Mutating an antibody Fv against the copper-sensing repressor CsoR

The target was CsoR from Bacillota, a transcriptional repressor that senses copper. The sequence used may represent just one domain of the protein.

Target sequence: MEKGLCDEARARIINRFRRIEGQARGIQRMLAEHQDCREIIGQISALKAAVENAGKAFLIDYVEKCLEEELARGGDYRKTLREALSLLLTSRLS

Starting Fv, heavy and light variable domains: VH: EVKLLESGPGLVAPSESLSITCTISGFLLTDYDVSWIRQPPGKGLEWLGVITSAGFKNFNSLFKSRLSITRDNSKSQVFLEMDSLQTDDTAMYYCAKFDEDTEKLYWGQGTSVTVSS VL: EIVMTQSPKFMSTSIGDRVNITCKATQNVYELVTWYQQKPGQSPQALIFLASKRDTGVPARFTGSGSGTDFTLTINNVKSEDLADYFCLQTYDYPFTFGSGTKLEIK

Computed backbone of the complex, before any changes:
């Protein structure tokens, strides 16, 4: 808890990035095989979306953890929620 | 509740085209990837292709020249089209939702397609 | 494309036995492998996801192990209801690829 995300949440984010790694290697292969440029651009767009989705998943998991800790302490969860929404609204992940 | 339901023609004559509709509920097509998979009688599973949440498509190279995958997000439908069918295209055809957190496919019931004169 | 080599192709076993089914990938796929069970006339259903995690409702006698390139599905104390085809799937890179399948028969 105090050390960041729980092990399960961390594992989910790591697995998303493992698939992102696979997609990036796939793009390298498509370029080496001289595949159609429109298909390569499409795969690049899919990779961008996967990274954005992983970032959103990370923020959601982080916000959930921070709110759970604040509620358990009886603290002011409204400040935590406001900070999380501000981060989401100012991020380039959405 | 996540549901996928495939609807296809059942019987197709050789050299004709196949159209299958996957109607989904319980999730948004803009949030999840949908794959198409087929299974010829008595054989293994063949992954045909995907339309991603962002609308990007990727096809198995063995079928790429004959396949088209499209969607209508407002109707919650994904479409598979395959040209120039032959008898070895006879199979059960499935659509499936991909869960990025668990890496699982959630399968529809499948629709049987027979290619025969 | 990543090839998943699955063995055995056929297995005939007795109730109560222990069964091992293997999949080998041609390159590292980390833990991005799911095992599916397909009973006659049905769609495939997930048993084990992320190589070792049991899906909801799957009996504890099903276990998964491995990472990287070598993966094993183990069925302990085989029951008559385990008559099915079994498939691995890698989801590391497109195209996603299935193992060729294992048909499990009960004597």
């Amino acid at each position: 808890m105090e050390k960041g995300l729980c092990d399960e949440a961390r594992a989910r984010i790591i697995n998303r990035f493992r698939r992102i790694e696979g997609q990036a290697r796939g793009i390298q292969r498509m370029l080496a095989e001289h595949q159609d440029c429109r298909e390569i651009i499409g795969q690049i767009s899919a990779l961008k979306a996967a990274v954005e989705n992983a970032g959103k998943a990370f923020l959601i998991d982080y916000v959930e953890k921070c709110l759970e800790e604040e509620l358990a302490r009886g603290g002011d969860y409204r400040k935590t929620l406001r900070e999380a929404l501000s981060l989401l609204l100012t991020s380039r992940l959405s | 509740e996540v549901k996928l339901l495939e609807s296809g023609p059942g019987l197709v004559a050789p050299s004709e085209s196949l159209s299958i509709t996957c109607t989904i509920s319980g999730f948004l097509l803009t949030d999840y990837d949908v794959s198409w998979i087929r299974q010829p009688p008595g054989k293994g599973l063949e992954w045909l292709g995907v339309i991603t949440s962002a609308g990007f498509k990727n096809f198995n190279s063995l079928f790429k020249s004959r396949l088209s995958i499209t969607r209508d997000n407002s109707k919650s439908q994904v479409f598979l089209e395959m040209d120039s069918l032959q008898t070895d295209d006879t199979a059960m055809y499935y659509c499936a939702k991909f869960d990025e957190d668990t890496e699982k496919l959630y399968w529809g019931q499948g629709t049987s397609v027979t290619v025969s004169s | 494309e990543i090839v998943m080599t699955q063995s055995p192709k056929f297995m005939s076993t007795s109730i109560g036995d222990r069964v091992n089914i293997t999949c080998k990938a041609t390159q590292n796929v980390y833990e991005l492998v799911t095992w599916y069970q397909q009973k006659p006339g049905q769609s495939p259903q997930a048993l084990i996801f992320l190589a070792s995690k049991r899906d909801t409702g799957v009996p504890a006698r099903f276990t998964g192990s491995g990472s990287g390139t070598d993966f094993t599905l183990t069925i302990n104390n085989v029951k008559s209801e385990d008559l099915a085809d079994y498939f691995c799937l890698q989801t590391y890179d497109y195209p996603f690829t299935f193992g060729s399948g294992t048909k499990l028969e009960i004597k």

The site was helical. One stretch ran from R12 to R29 and was rich in arginine, including R16, R18, R19 and R25. The other ran from E39 to K56 and included small and polar residues such as G42, Q43, S45, A46, A49 and N53.

Binder residues carry the prefix H: or L: for the heavy or light chain, and target residues have none. Numbering is sequential along each chain. Every structure and outcome here came from computation, and none from an assay. Each mutant was made from, and compared with, the best design so far, called the incumbent.

The first mutant, H:E103D, shortened a CDR-H3 glutamate that formed a salt bridge with R19. Predicted binding was essentially unchanged. The aspartate made the same bridge, so either acid apparently had enough reach. The starting design remained the incumbent.

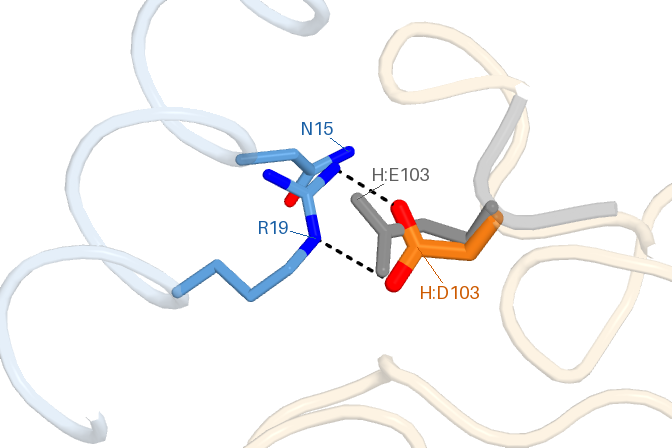
H:E103D beside N15 and R19, with the old side chain in gray, the new one in orange and target residues in blue. These views use one predicted model apiece and draw its polar contacts as dashes; a bond that most other predictions lack is treated as absent in the text.

The next mutant combined H:F98D, H:E100N and L:D93F. In CDR-H3, H:F98 had rested against R19 and H:E100 had paired with R16 and R19, while L:D93 in CDR-L3 had touched G22 and paired with R29. The set was predicted to weaken binding and was dropped. The complex could not be modelled with confidence, so the new contacts were unknown. Removing two acids that faced arginines may have contributed.

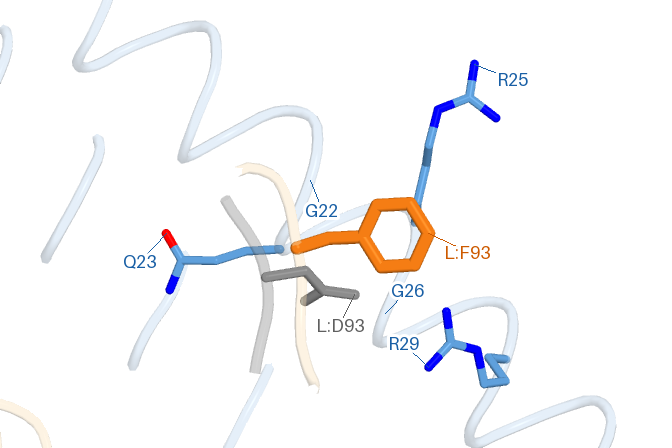
L:D93F with G22, Q23, R25, G26 and R29.

H:A54G and H:F56Q, both in CDR-H2, came with L:Y92P. H:A54 had grazed A49, and H:F56 had grazed G42 and A46. L:Y92 had lain against R18, E21 and G22, hydrogen bonding to E21 and R25. Predicted binding stayed about level, and the incumbent stood. The glycine made no stable contact, the glutamine met A46, and the proline only brushed the target. New links from L:D93 to R25 and from the H:K57 backbone to Q43 may have offset the losses.

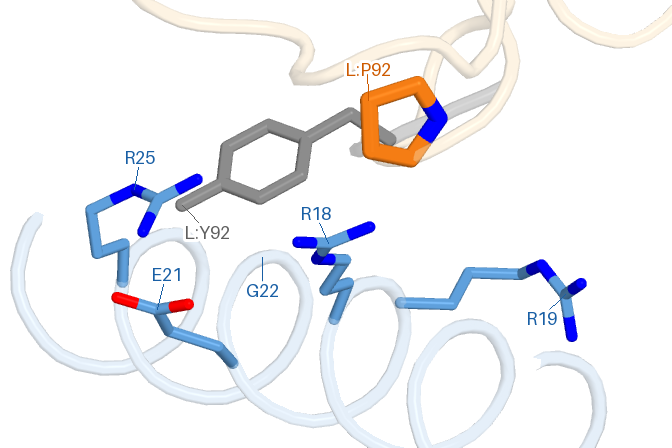
L:Y92P with R18, R19, E21, G22 and R25.

L:D93Q alone replaced the aspartate that touched G22 and formed a salt bridge with R29. Predicted binding improved. The glutamine stayed against G22 and hydrogen bonded to both its backbone and R29, while the H:K57 backbone gained a bond to Q43. Glycine leaves a helix backbone exposed, and an amide can donate a hydrogen bond there as a carboxylate cannot, which may have helped. This mutant became the incumbent.

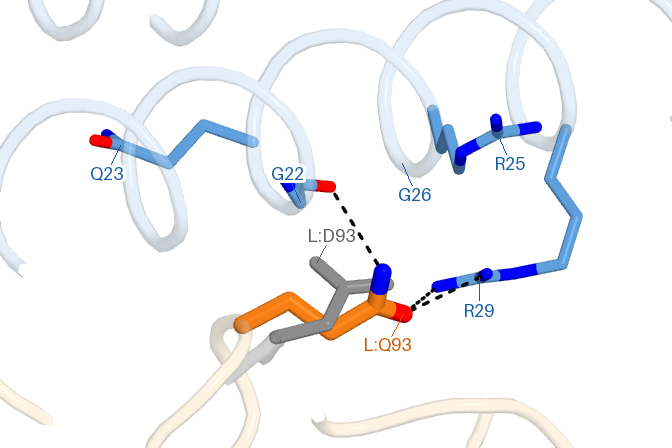
L:D93Q with G22, Q23, R25, G26 and R29.

H:F56G removed a ring that now lay against S45 and A46. The mutation left predicted binding about the same and was not kept. The glycine only skimmed G42, and H:T52 picked up contact with A46, suggesting that the ring was dispensable.

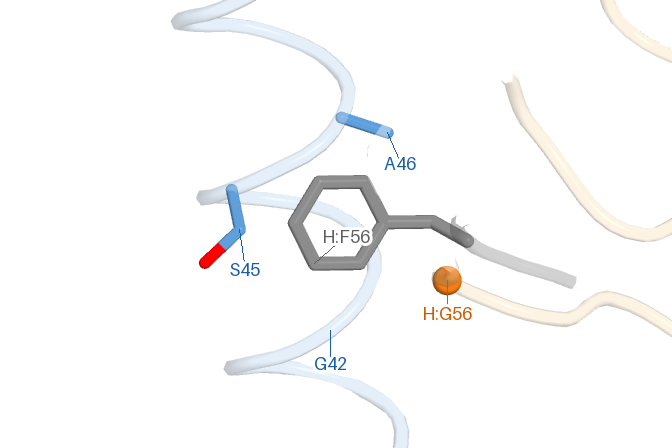
H:F56G with G42, S45 and A46.

H:E103M was paired with L:F96L. The glutamate had bridged to R19, and the phenylalanine had made no consistent target contact. Together they were predicted to strengthen binding, and both entered the incumbent. The methionine lay against N15 and R19, while the leucine remained out of contact and L:Y92 lost its bond to R25. Methionine can cover the aliphatic part of an arginine, but an indirect effect of the leucine could not be excluded.

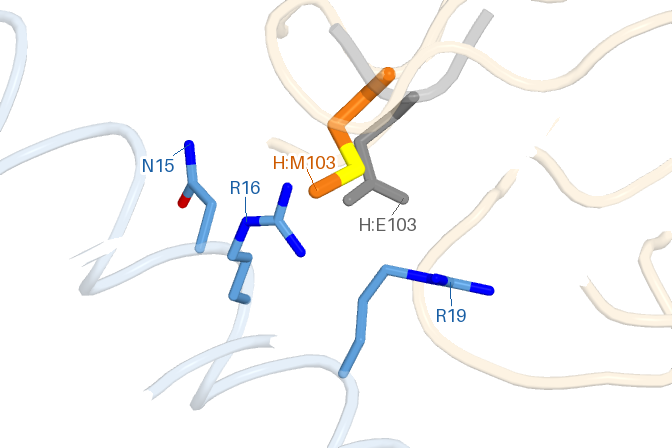
H:E103M with N15, R16 and R19.

In CDR-L1, L:Y30K came with L:L32A. The tyrosine had packed against R18 and E21 and hydrogen bonded to E21, and the leucine had touched N15. Predicted binding was greatly reduced, and the pair was discarded. No reliable placement of the Fv emerged. Lost packing and a positive charge near R18 were both plausible causes.

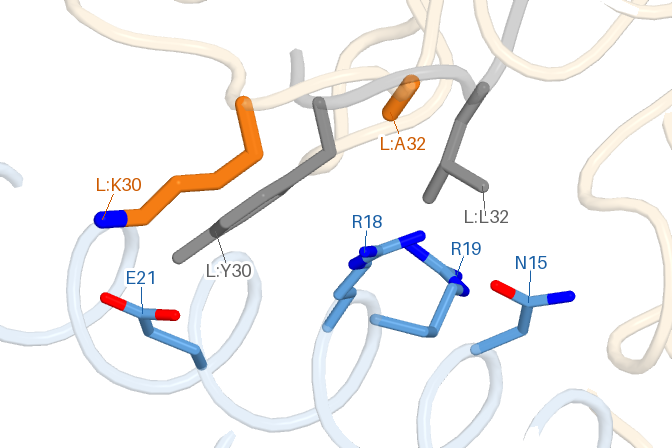
L:Y30K and L:L32A with N15, R18, R19 and E21.

L:Y30W put a larger ring in place of the same tyrosine at R18 and E21. This was predicted to weaken binding, so the tyrosine stayed. Tryptophan kept the R18 contact and a hydrogen bond to E21 but no longer packed against E21. Tyrosine probably fitted the pair more closely.

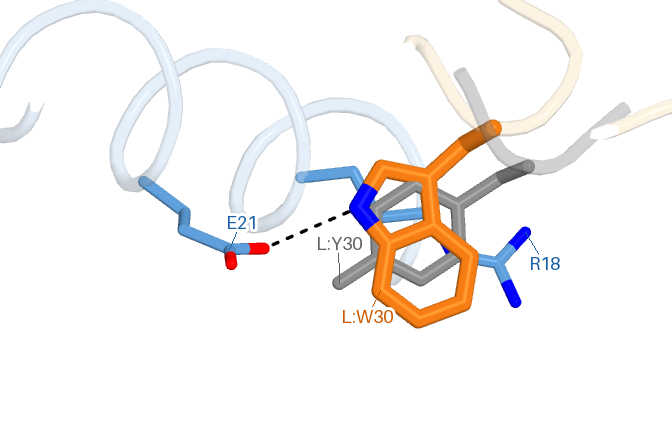
L:Y30W with R18 and E21.

Another mutant carried H:A54Q, H:F56D and L:Y94D. H:A54 had grazed A49, H:F56 had covered S45 and A46, and L:Y94 had only brushed R19. Predicted binding was improved, and all three were carried forward. H:Q54 settled against A49 and H:D56 against S45. L:D94 formed a salt bridge with R19, packed and hydrogen bonded with Q23, and made backbone hydrogen bonds to Q23 and Q43. H:E100 gave up its R19 bridge and bonded to N53. A short acid seemed well suited to this polar spot between the two stretches, though its share of the gain was not isolated.

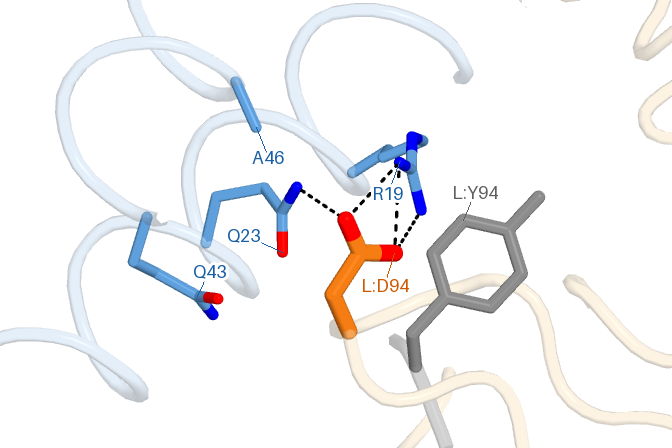
L:Y94D with R19, Q23, Q43 and A46.

L:Y92Q replaced the ring that lay against R18, E21 and G22 and, in this incumbent, bonded to E21 and R25. There was no appreciable change in predicted binding, and the incumbent was retained. The glutamine still touched G22 and bonded to R25 and the R18 backbone, while L:Q27 and the L:N28 backbone also reached R25. As with proline, neighbours may have compensated for the missing ring.

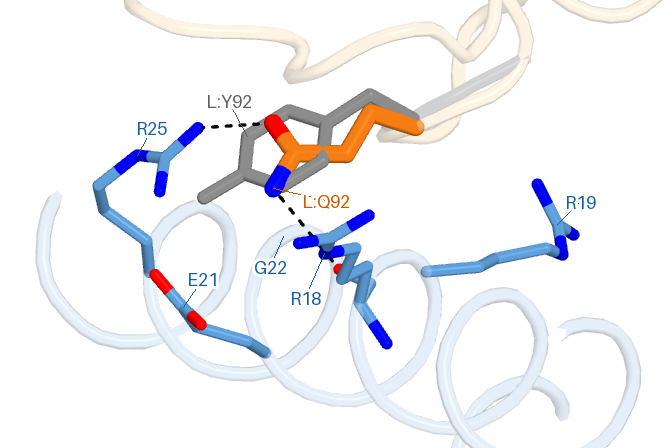
L:Y92Q with R18, R19, E21, G22 and R25.

H:N58D, L:Y30N and L:Y92F were tried together. H:N58 had touched G42 and A46 and hydrogen bonded to Q43. Both tyrosines had packed against R18 and bonded to E21, with L:Y92 also bonding to R25. Predicted binding was reduced, and none was kept. All three replacements still touched the target, but without those hydrogen bonds. That collective loss was a likely cause.

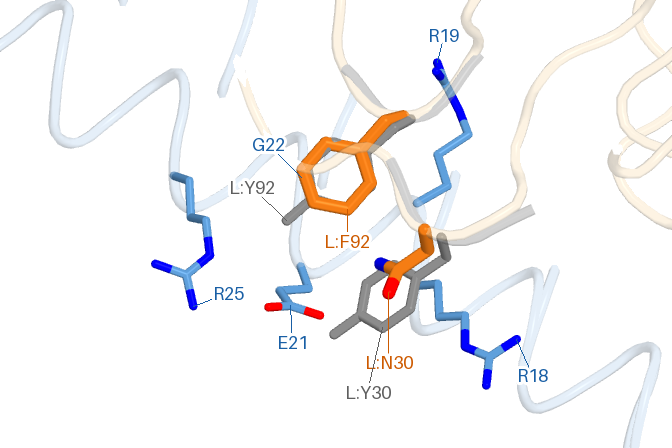
L:Y92F and L:Y30N with R18, R19, E21, G22 and R25.

L:Q93E was combined with L:D94Y, which restored the original tyrosine. L:Q93 had lain against G22 and G26 and bonded to the G22 backbone, and L:D94 had engaged R19, Q23 and Q43. The pair was predicted to weaken binding sharply and was rejected. The glutamate bridged to R29 but lost the backbone bond, and the tyrosine merely packed against Q23 and A46. Although H:E100 regained its R19 bridge, the new contacts apparently could not replace the polar network of CDR-L3.

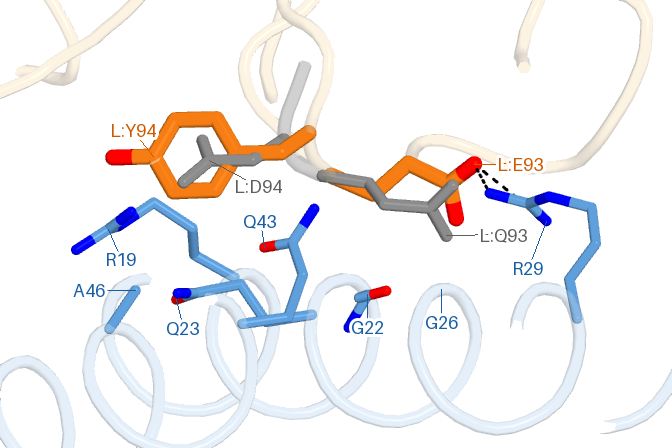
L:Q93E and L:D94Y with R19, G22, Q23, G26, R29, Q43 and A46.

H:S53Q, H:D56A and L:Q93H changed a serine bonded to N53, the aspartate against S45, and the glutamine at G22 and G26. Predicted binding fell steeply, and the incumbent held. H:Q53 kept the N53 bond, H:A56 touched G42, and L:H93 bonded to R29 and the G22 backbone. Packing on G26 was lost, as were a few neighbouring contacts, but these changes did not clearly explain so large a drop.

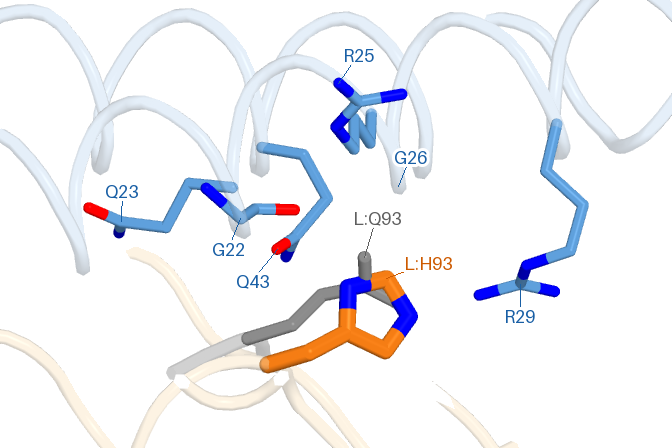
L:Q93H with G22, Q23, R25, G26, R29 and Q43.

H:S53T and H:D101G came with L:D94R. The serine had bonded to N53, H:D101 had touched R12 and paired with R16, and L:D94 had bridged to R19 while bonding to Q23 and Q43. This combination was predicted to weaken binding and was set aside. The threonine lost N53, and the glycine only grazed R16. The arginine bonded to Q43 and, through its backbone, to R29, but sat close to the like charge of R19. Repulsion and the lost salt bridges probably both mattered.

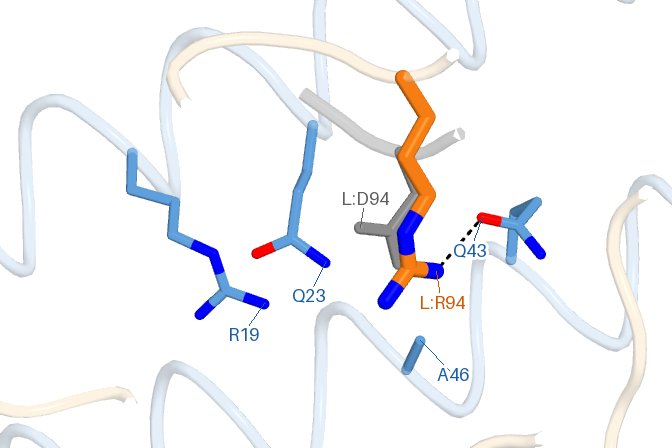
L:D94R with R19, Q23, Q43 and A46.

H:D33P in CDR-H1 was paired with H:E100G. The aspartate had just brushed N53, while the glutamate had paired with R16 and bonded to N53. Predicted binding was little changed, and neither was adopted. The proline made no lasting contact, the glycine skimmed R16, and H:M103 regained N15. The glutamate may have been redundant, with H:D101 also pairing with R16.

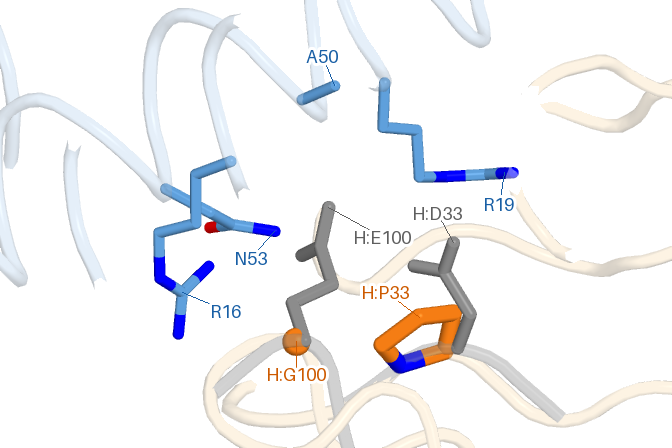
H:E100G and H:D33P with R16, R19, A50 and N53.

The best design overall carried H:A54Q, H:F56D, H:E103M, L:D93Q, L:Y94D and L:F96L. Its interface was modelled with confidence, and its predicted binding was far better than that of the starting Fv.

Final Fv: VH: EVKLLESGPGLVAPSESLSITCTISGFLLTDYDVSWIRQPPGKGLEWLGVITSQGDKNFNSLFKSRLSITRDNSKSQVFLEMDSLQTDDTAMYYCAKFDEDTMKLYWGQGTSVTVSS VL: EIVMTQSPKFMSTSIGDRVNITCKATQNVYELVTWYQQKPGQSPQALIFLASKRDTGVPARFTGSGSGTDFTLTINNVKSEDLADYFCLQTYQDPLTFGSGTKLEIK

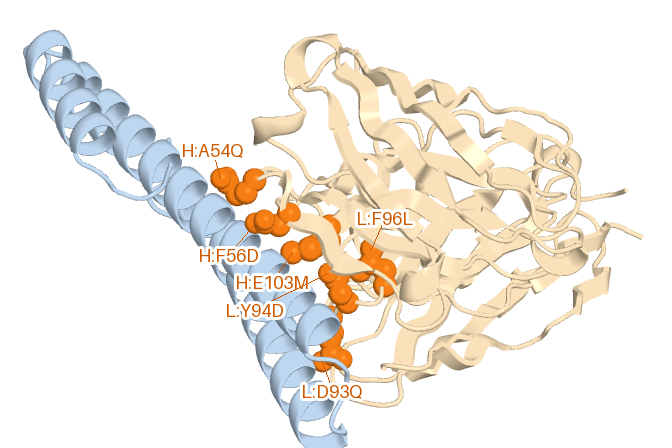
The final complex, with the target in pale blue, the binder in pale orange and the mutated side chains as orange spheres.

Overall, the predictions favored a mix of polar contacts and packing along the arginine-rich helix. The clearest preferences, from single mutations, were glutamine over aspartate at L:93, against G22, and tyrosine over tryptophan at L:30, against R18 and E21. Combined mutations supported aspartate at L:94 for R19, Q23 and Q43, and methionine at H:103 against R19. The best design also kept H:F98 and L:L32 against R19, acids at L:31 for R18 and H:101 for R16, and small polar residues at H:53 for N53 and H:58 for Q43, though none was tested alone. L:92, H:56 and H:100 each tolerated losing their original side chain in at least one mutant. The predictions argued against replacing L:Y30, placing positive charge beside R18 or R19, and removing several hydrogen bonds at once. Extra salt bridges were no guarantee of better predicted binding, since the improved mutants each gave one up.